# Fitting a nanobody to the aromatic pocket of a peptidylprolyl isomerase

The site on this peptidylprolyl isomerase is an aromatic pocket bordered by loops that expose charged side chains and backbone groups. A binder has to cover the greasy surface while replacing the hydrogen bonds that the polar groups otherwise make with water.

Target sequence: MGVNVQHHEEGTGAQPTPGQTVTIDYTGYLKDESKPDNKGNKFDSSIGRGDFVTKIGVGQVIKGWDEGVVQMKVGGKATLEISSDYGYGARGFPGHIPPNSDLIFDVHLKNVQ

Starting nanobody: QVQLQESGGGLVQPGGSLRLSCAASGFIFRLMLMYWVRQAPGEGREWVSVINLDDGSTYYADSVKGRFTIARDNVKNTLYLLMDSLKSDDTAVYYCAAVQGLVRPESRSFHWGQGTQVTVSS

Backbone model:
């Protein structure tokens, strides 16, 4: 299934290319179709921890981010709907993300360089 | 970078208790999860316990439930593992590990300490 990008605000800045460094503010939820916007339990957020900085498109983040964030422009805000095989798959993350979890991320792309 | 240093390991008899400590320094406000992970001789690493630093929730592997307790002292930025009712198969190097967020693939998520040896022997 991969990643579905739902843009809420189109950015006016640069669109990242693979290998570039992005600065992102995000919140991640387990997908739960019984909840509004399919947002179940929050499992991670950059809020209160400083913006997340990473190279994009080169395997330094989960596949759903590598393919989803490169569809955004700086200043943009989007929701990434990520199937489990583009996230943490059947393994999950011990004690925190169950096996085969689909993920929802709200993402604000703040910079690319 | 986050820096992790374990202490408190040692030799203990079966049925005994130990408290392990993990002092965290560096960019610790960026941490989301802290783990205790152990590795017995000739074995792979086995997760033992995790605490979520945001809400304090804790989880344990089945092999240690009811015997081990993970706890955090926010003032000292120190993670503890209280180990009771120790058995010979608890013998291992115990590692403290920290995760800054889960956007990274699992293989890139962990920052590891140096480990502390726990030996349970009569």
């Amino acid at each position: 299934m991969g990643v579905n990008v739902q843009h809420h605000e189109e950015g006016t800045g640069a669109q990242p290319t693979p290998g570039q460094t992005v600065t992102i503010d995000y919140t991640g939820y387990l997908k739960d179709e019984s909840k509004p916007d399919n947002k179940g339990n929050k499992f991670d957020s950059s809020i209160g921890r400083g913006d997340f900085v990473t190279k994009i498109g080169v395997g330094q983040v989960i596949k759903g981010w590598d393919e989803g964030v490169v569809q955004m422009k700086v200043g943009g805000k989007a929701t990434l709907e990520i199937s489990s095989d583009y996230g943490y798959g059947a393994r999950g993350f011990p004690g925190h993300i169950p096996p085969n979890s689909d993920l929802i991320f709200d993402v604000h792309l703040k910079n690319v360089q | 970078q986050v820096q992790l240093q374990e202490s408190g390991g040692g030799l203990v008899q079966p049925g005994g208790s130990l408290r392990l400590s993990c002092a965290a320094s560096g960019f610790i406000f960026r941490l989301m999860l802290m783990y205790w992970v152990r590795q017995a001789p000739g074995e792979g690493r086995e997760w033992v316990s995790v605490i979520n630093l945001d809400d304090g929730s804790t989880y344990y592997a089945d092999s240690v439930k009811g015997r081990f307790t993970i706890a955090r002292d926010n003032v000292k930025n120190t993670l503890y593992l209280l180990m009771d009712s120790l058995k010979s198969d608890d013998t291992a190097v115990y590692y403290c590990a920290a995760v800054q967020g889960l956007v990274r693939p699992e293989s890139r998520s962990f920052h590891w300490g140096q480990g502390t040896q726990v030996t349970v022997s009569s």

All structures and binding effects here are computed, not measured. Each step mutates the template, meaning the best design so far. Numbering is sequential along each chain and follows no antibody scheme.

## 1. P105S

After P105S, the binder is predicted to hold the target about as tightly as the template does. The CDR3 proline rests against target Q60 and V61, whereas serine hydrogen-bonds to the backbone of G59 and Q60. Polar contacts may offset lost packing, and the template stays.

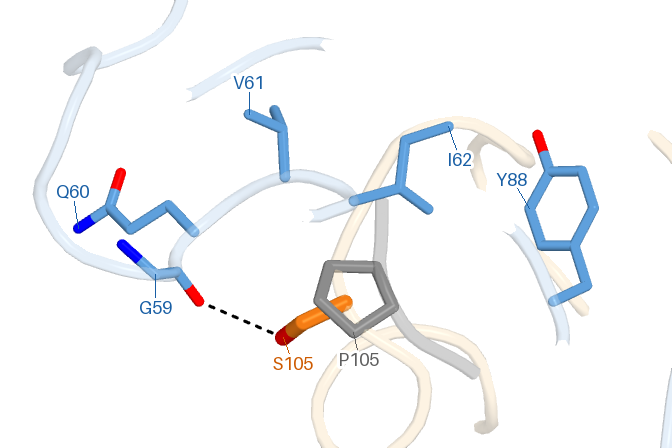
P105S near target G59, Q60 and V61, with the old side chain gray, the new orange and target residues blue. Dashes in these pictures mark polar contacts in a single prediction; some don't hold up in repeat predictions, and the text doesn't count them.

## 2. L33M and Y35L

With L33M and Y35L, predicted binding is greatly diminished. In the template's CDR1, L33 touches target H96, while Y35 lies against target F93 and P94 and hydrogen-bonds to the P94 backbone. The variant cannot be placed reliably, so neither mutation can be singled out. The template stays.

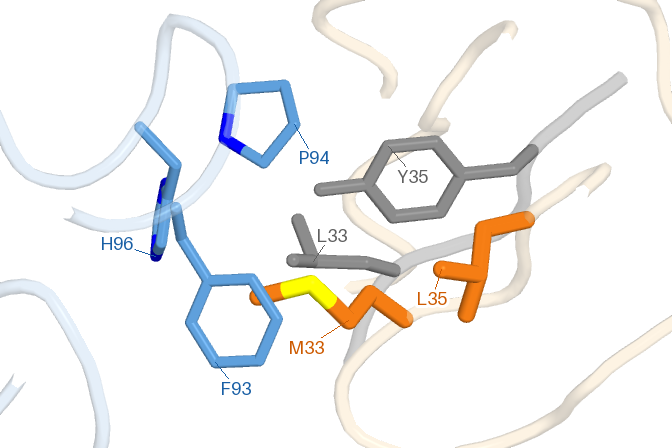
L33M and Y35L beside target F93, P94 and H96.

## 3. V103A

Applied to the template, V103A disfavors modelled binding and is dropped. This CDR3 valine sits in the pocket among target Y26, F52, V61 and W65. Alanine probably fills too little of it, though the variant's pose is uncertain.

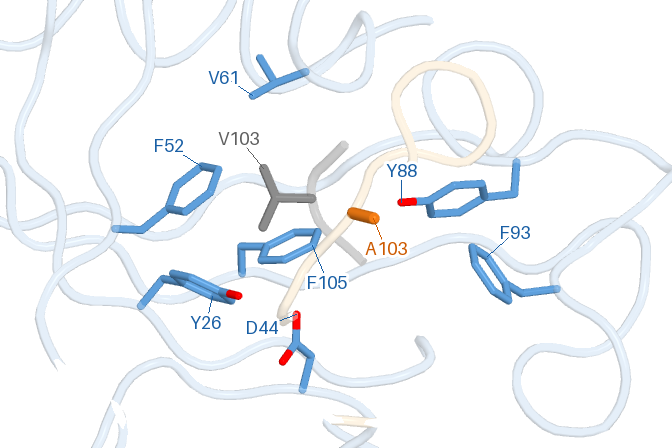
V103A overlaid on the earlier pose, among target Y26, F52 and V61.

## 4. R30E, V103E and R108Q

For predicted binding, R30E, V103E and R108Q together are very harmful and are not kept. Binder R30 in CDR1 and R108 in CDR3 originally hydrogen-bond to the backbone of target R49 and G59, respectively. No dependable pose emerges, but burying glutamate in the aromatic pocket is a plausible cost.

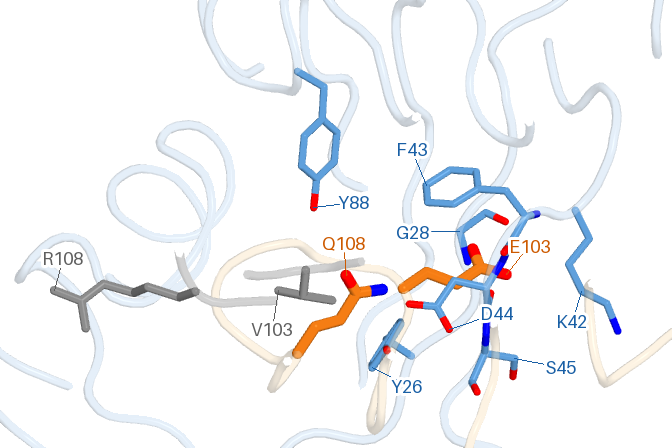
V103E and R108Q overlaid on the earlier pose, with target Y26, D44 and Y88.

## 5. Y35L and G101H

The binder carrying Y35L and G101H is predicted to outperform the template, and replaces it. In CDR3, G101 only grazes target Y26 and D44, whereas histidine hydrogen-bonds to Y26 and packs against Y26 and F52. Binder L35 makes no lasting contact, so histidine is the likelier contributor, although neither is tested alone. The old tyrosine is evidently dispensable in this combination.

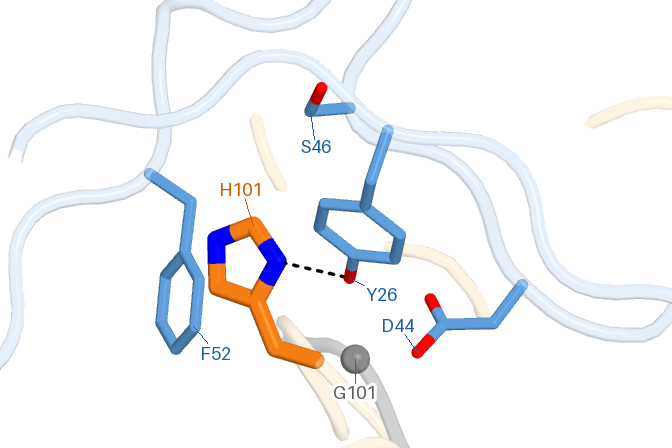
G101H beside target Y26, D44 and F52.

## 6. N52G, Y59L and R104D

After N52G, Y59L and R104D, the modelled grip is far looser, and the template stays. In its CDR2, N52 touches target H96 and Y59 touches target G95. Its CDR3 R104 lies against target F52 and hydrogen-bonds to V53, T54 and Q60. Aspartate may be too short for that network, but the pose is unresolved and the cause could be shared.

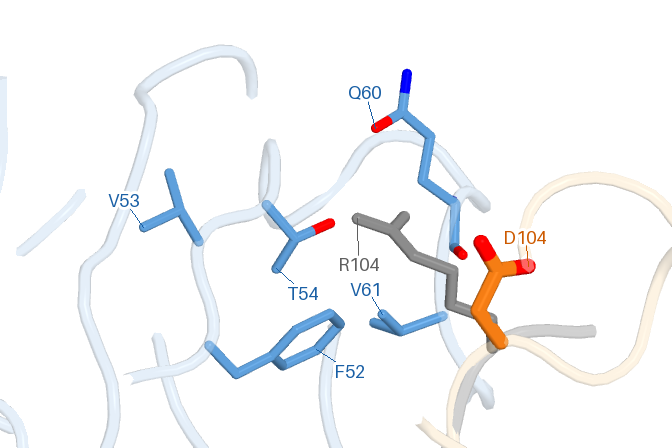
R104D near target F52, V53, T54 and Q60.

## 7. F29E, V103Y and P105H

With F29E, V103Y and P105H, computed binding falls sharply, and none is retained. Binder F29 in CDR1 normally meets target R49, while V103 occupies the pocket and P105 meets target Q60 and V61. Tyrosine may overfill the pocket, though no trustworthy pose confirms this.

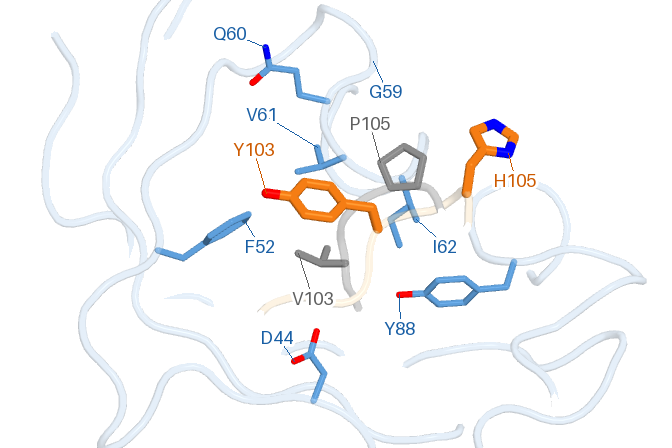
V103Y and P105H overlaid on the earlier pose, near target F52, Q60 and V61.

## 8. L102T

Applied alone, L102T strongly disfavors predicted binding, so leucine stays. This CDR3 residue packs against target D44, F93 and H96, and its backbone hydrogen-bonds to D44 and Y88. The variant has no reliable placement. Threonine, shorter and more polar, probably cannot cover the same surface.

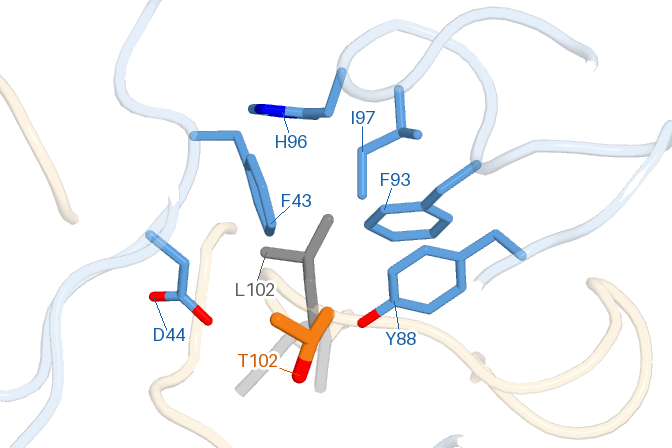
L102T among target F43, D44, F93 and H96.

## 9. M32Q and E106G

For modelled binding, M32Q with E106G is inconsequential, and the template stays. CDR1 position 32 trades packing against target D44 and R49 for a hydrogen bond to R49. CDR3 position 106 loses its salt bridge to target R91. Either that bridge adds little or the glutamine compensates.

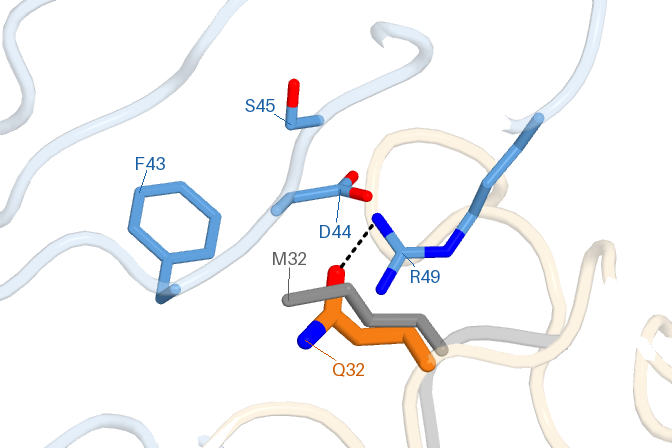
M32Q beside target D44 and R49.

## 10. F110Y

The binder carrying F110Y matches the template in predicted binding and does not replace it. Either ring at this CDR3 position rests against target F93, and the added hydroxyl finds no evident partner.

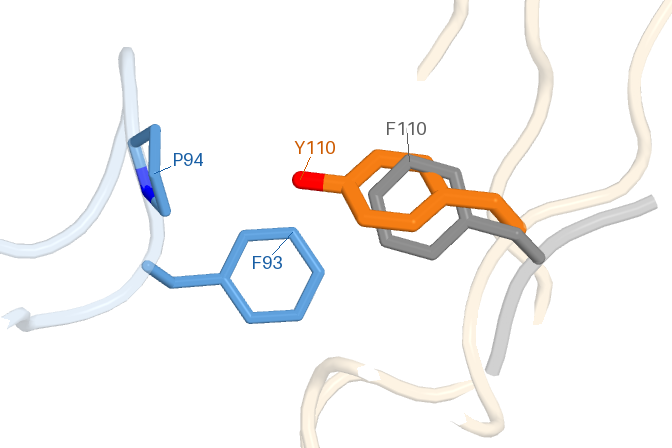
F110Y beside target F93 and P94.

## 11. M32L, V103P and F110Y

After M32L, V103P and F110Y, the binder is predicted to hold on far more tightly, and becomes the template. Binder L32 keeps contact with target D44 but leaves R49, and binder Y110 still meets target F93.

Like valine, P103 touches target F52, W65 and F105 and bonds to the I62 backbone. It gains target Y26, while giving up packing against V61 and I62 and backbone bonds to D44 and Y88. Proline may stiffen the loop and suit an enzyme that acts on prolyl bonds. F110Y alone is neutral, but the contributions within this trio remain unseparated.

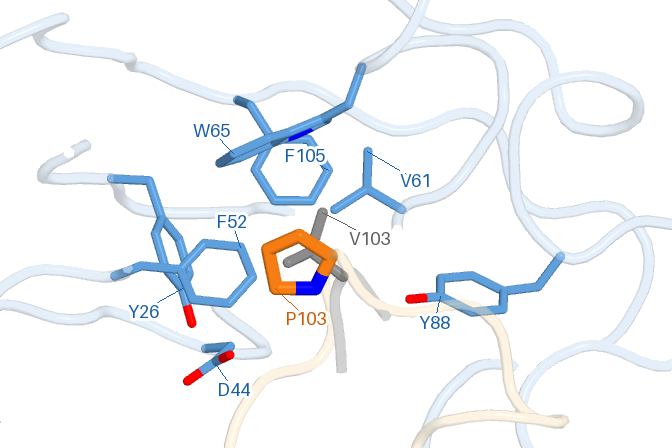
V103P among target Y26, F52, W65 and F105.

## 12. L32K and H101D

With L32K and H101D, expected binding is greatly diminished, and both are dropped. Binder D101 forms a salt bridge with target R49 but forfeits histidine's contacts with Y26 and F52. Binder K32 leaves target D44 and only brushes R49. The new charge pair apparently cannot repay those losses.

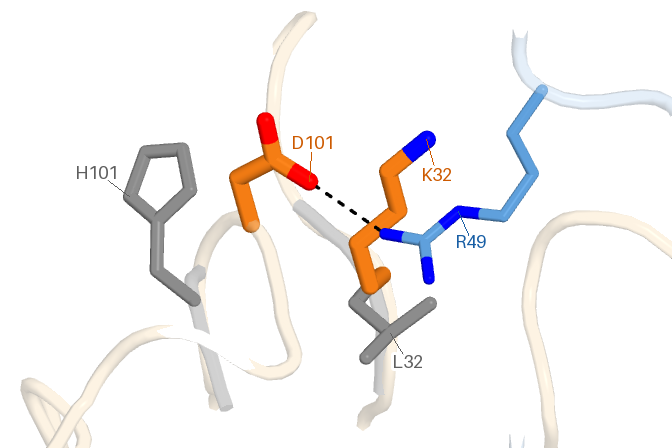
H101D and L32K near target R49, with the old binder overlaid on the new pose.

## 13. Y59N

Applied to the template, Y59N favors predicted binding and is carried forward. The CDR2 tyrosine leans on target G95, whereas asparagine hydrogen-bonds to its backbone. A small amide seems well suited to the main chain that glycine leaves exposed.

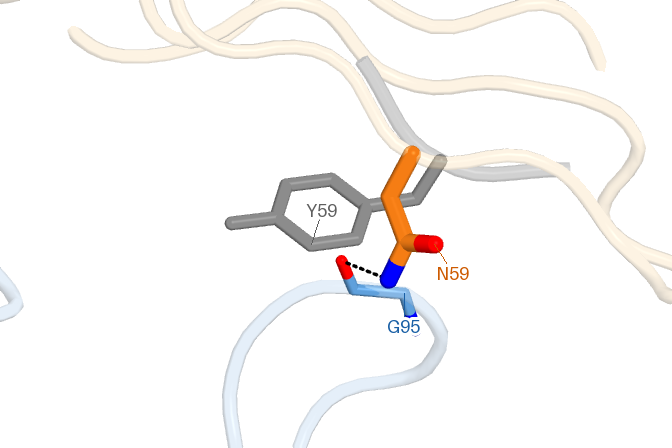
Y59N beside target G95.

## 14. L32Y, Q100Y and E106V

For computed binding, L32Y, Q100Y and E106V together are very harmful and are discarded. In the template, L32 touches target D44, the backbone of CDR3 Q100 bonds to target R49, and E106 pairs with target R91 while touching F93 and P94. Two new rings might crowd the interface, but without a credible pose the cause stays open.

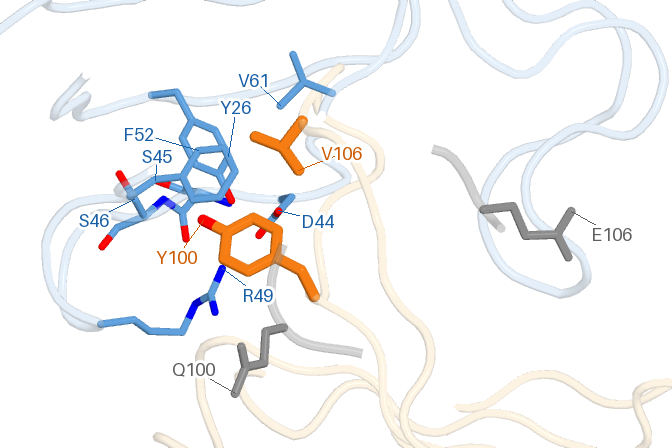
E106V and Q100Y overlaid on the earlier pose, with target D44, R49 and F52.

## 15. P103A and P105S

The binder carrying P103A and P105S underperforms the template in predicted binding, so both prolines stay. Binder A103 retains target F52 and W65 but loses Y26 and F105, while binder S105 again bonds to target G59 and Q60. Steps 1 and 3 suggest that the underfilled pocket is the main cost.

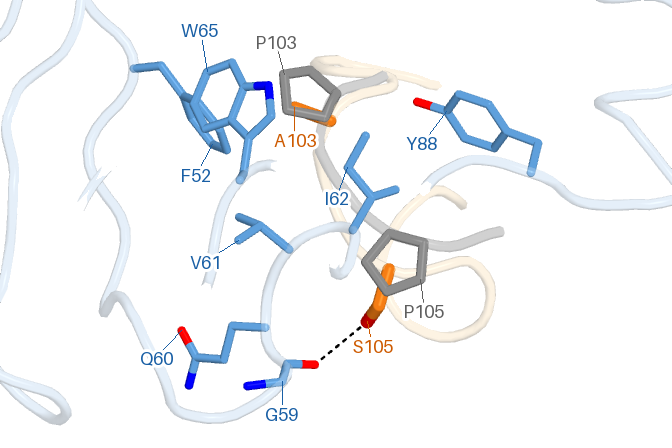
P103A and P105S near target F52, G59, Q60 and W65.

## 16. L102F

After L102F, the modelled grip is about as tight as the template's, and leucine stays. Phenylalanine keeps leucine's contacts with target F43, D44, F93, H96 and I97 and adds packing against Y88. There appears to be room for a ring, but no net reward.

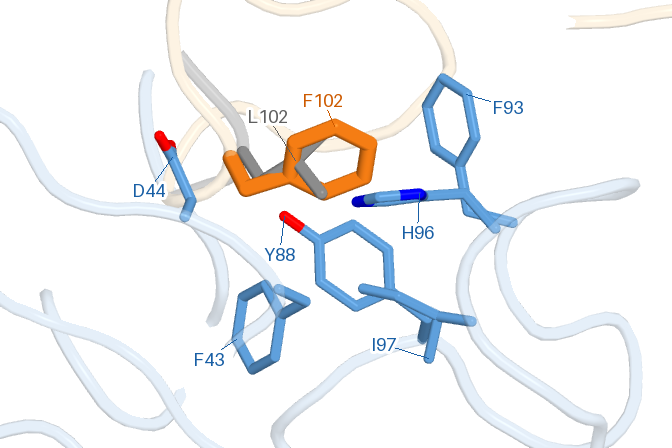
L102F among target F43, Y88, F93 and H96.

## What this target wants

The best design comes from step 13 and carries M32L, Y35L, Y59N, G101H, V103P and F110Y. It is predicted to bind far better than the start, with a confidently modelled interface.

Final sequence: QVQLQESGGGLVQPGGSLRLSCAASGFIFRLLLMLWVRQAPGEGREWVSVINLDDGSTNYADSVKGRFTIARDNVKNTLYLLMDSLKSDDTAVYYCAAVQHLPRPESRSYHWGQGTQVTVSS

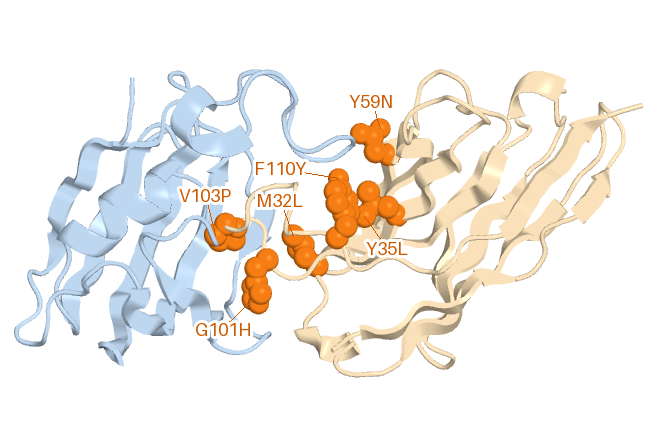
The final complex, with the target pale blue, the binder pale orange and side chains that differ from the start as orange spheres.

The predictions favor an interface centered on binder CDR3 positions 101 to 104. The preferred combination has histidine at 101 reaching target Y26, leucine or phenylalanine at 102, proline at 103 in the aromatic pocket, and arginine at 104 bonding along its edge. Of these, the support for H101, P103 and R104 comes from combined mutations. In CDR2, asparagine at 59 helps on its own. Serine at 105 and either tested ring at 110 appear tolerated.

The predictions disfavor threonine at 102 and alanine at 103. Combinations that put glutamate or tyrosine at 103, aspartate at 101 or 104, or tyrosines at 32 and 100 also fare badly. Overall, the models favor snug nonpolar packing in the pocket, with hydrogen bonds around it.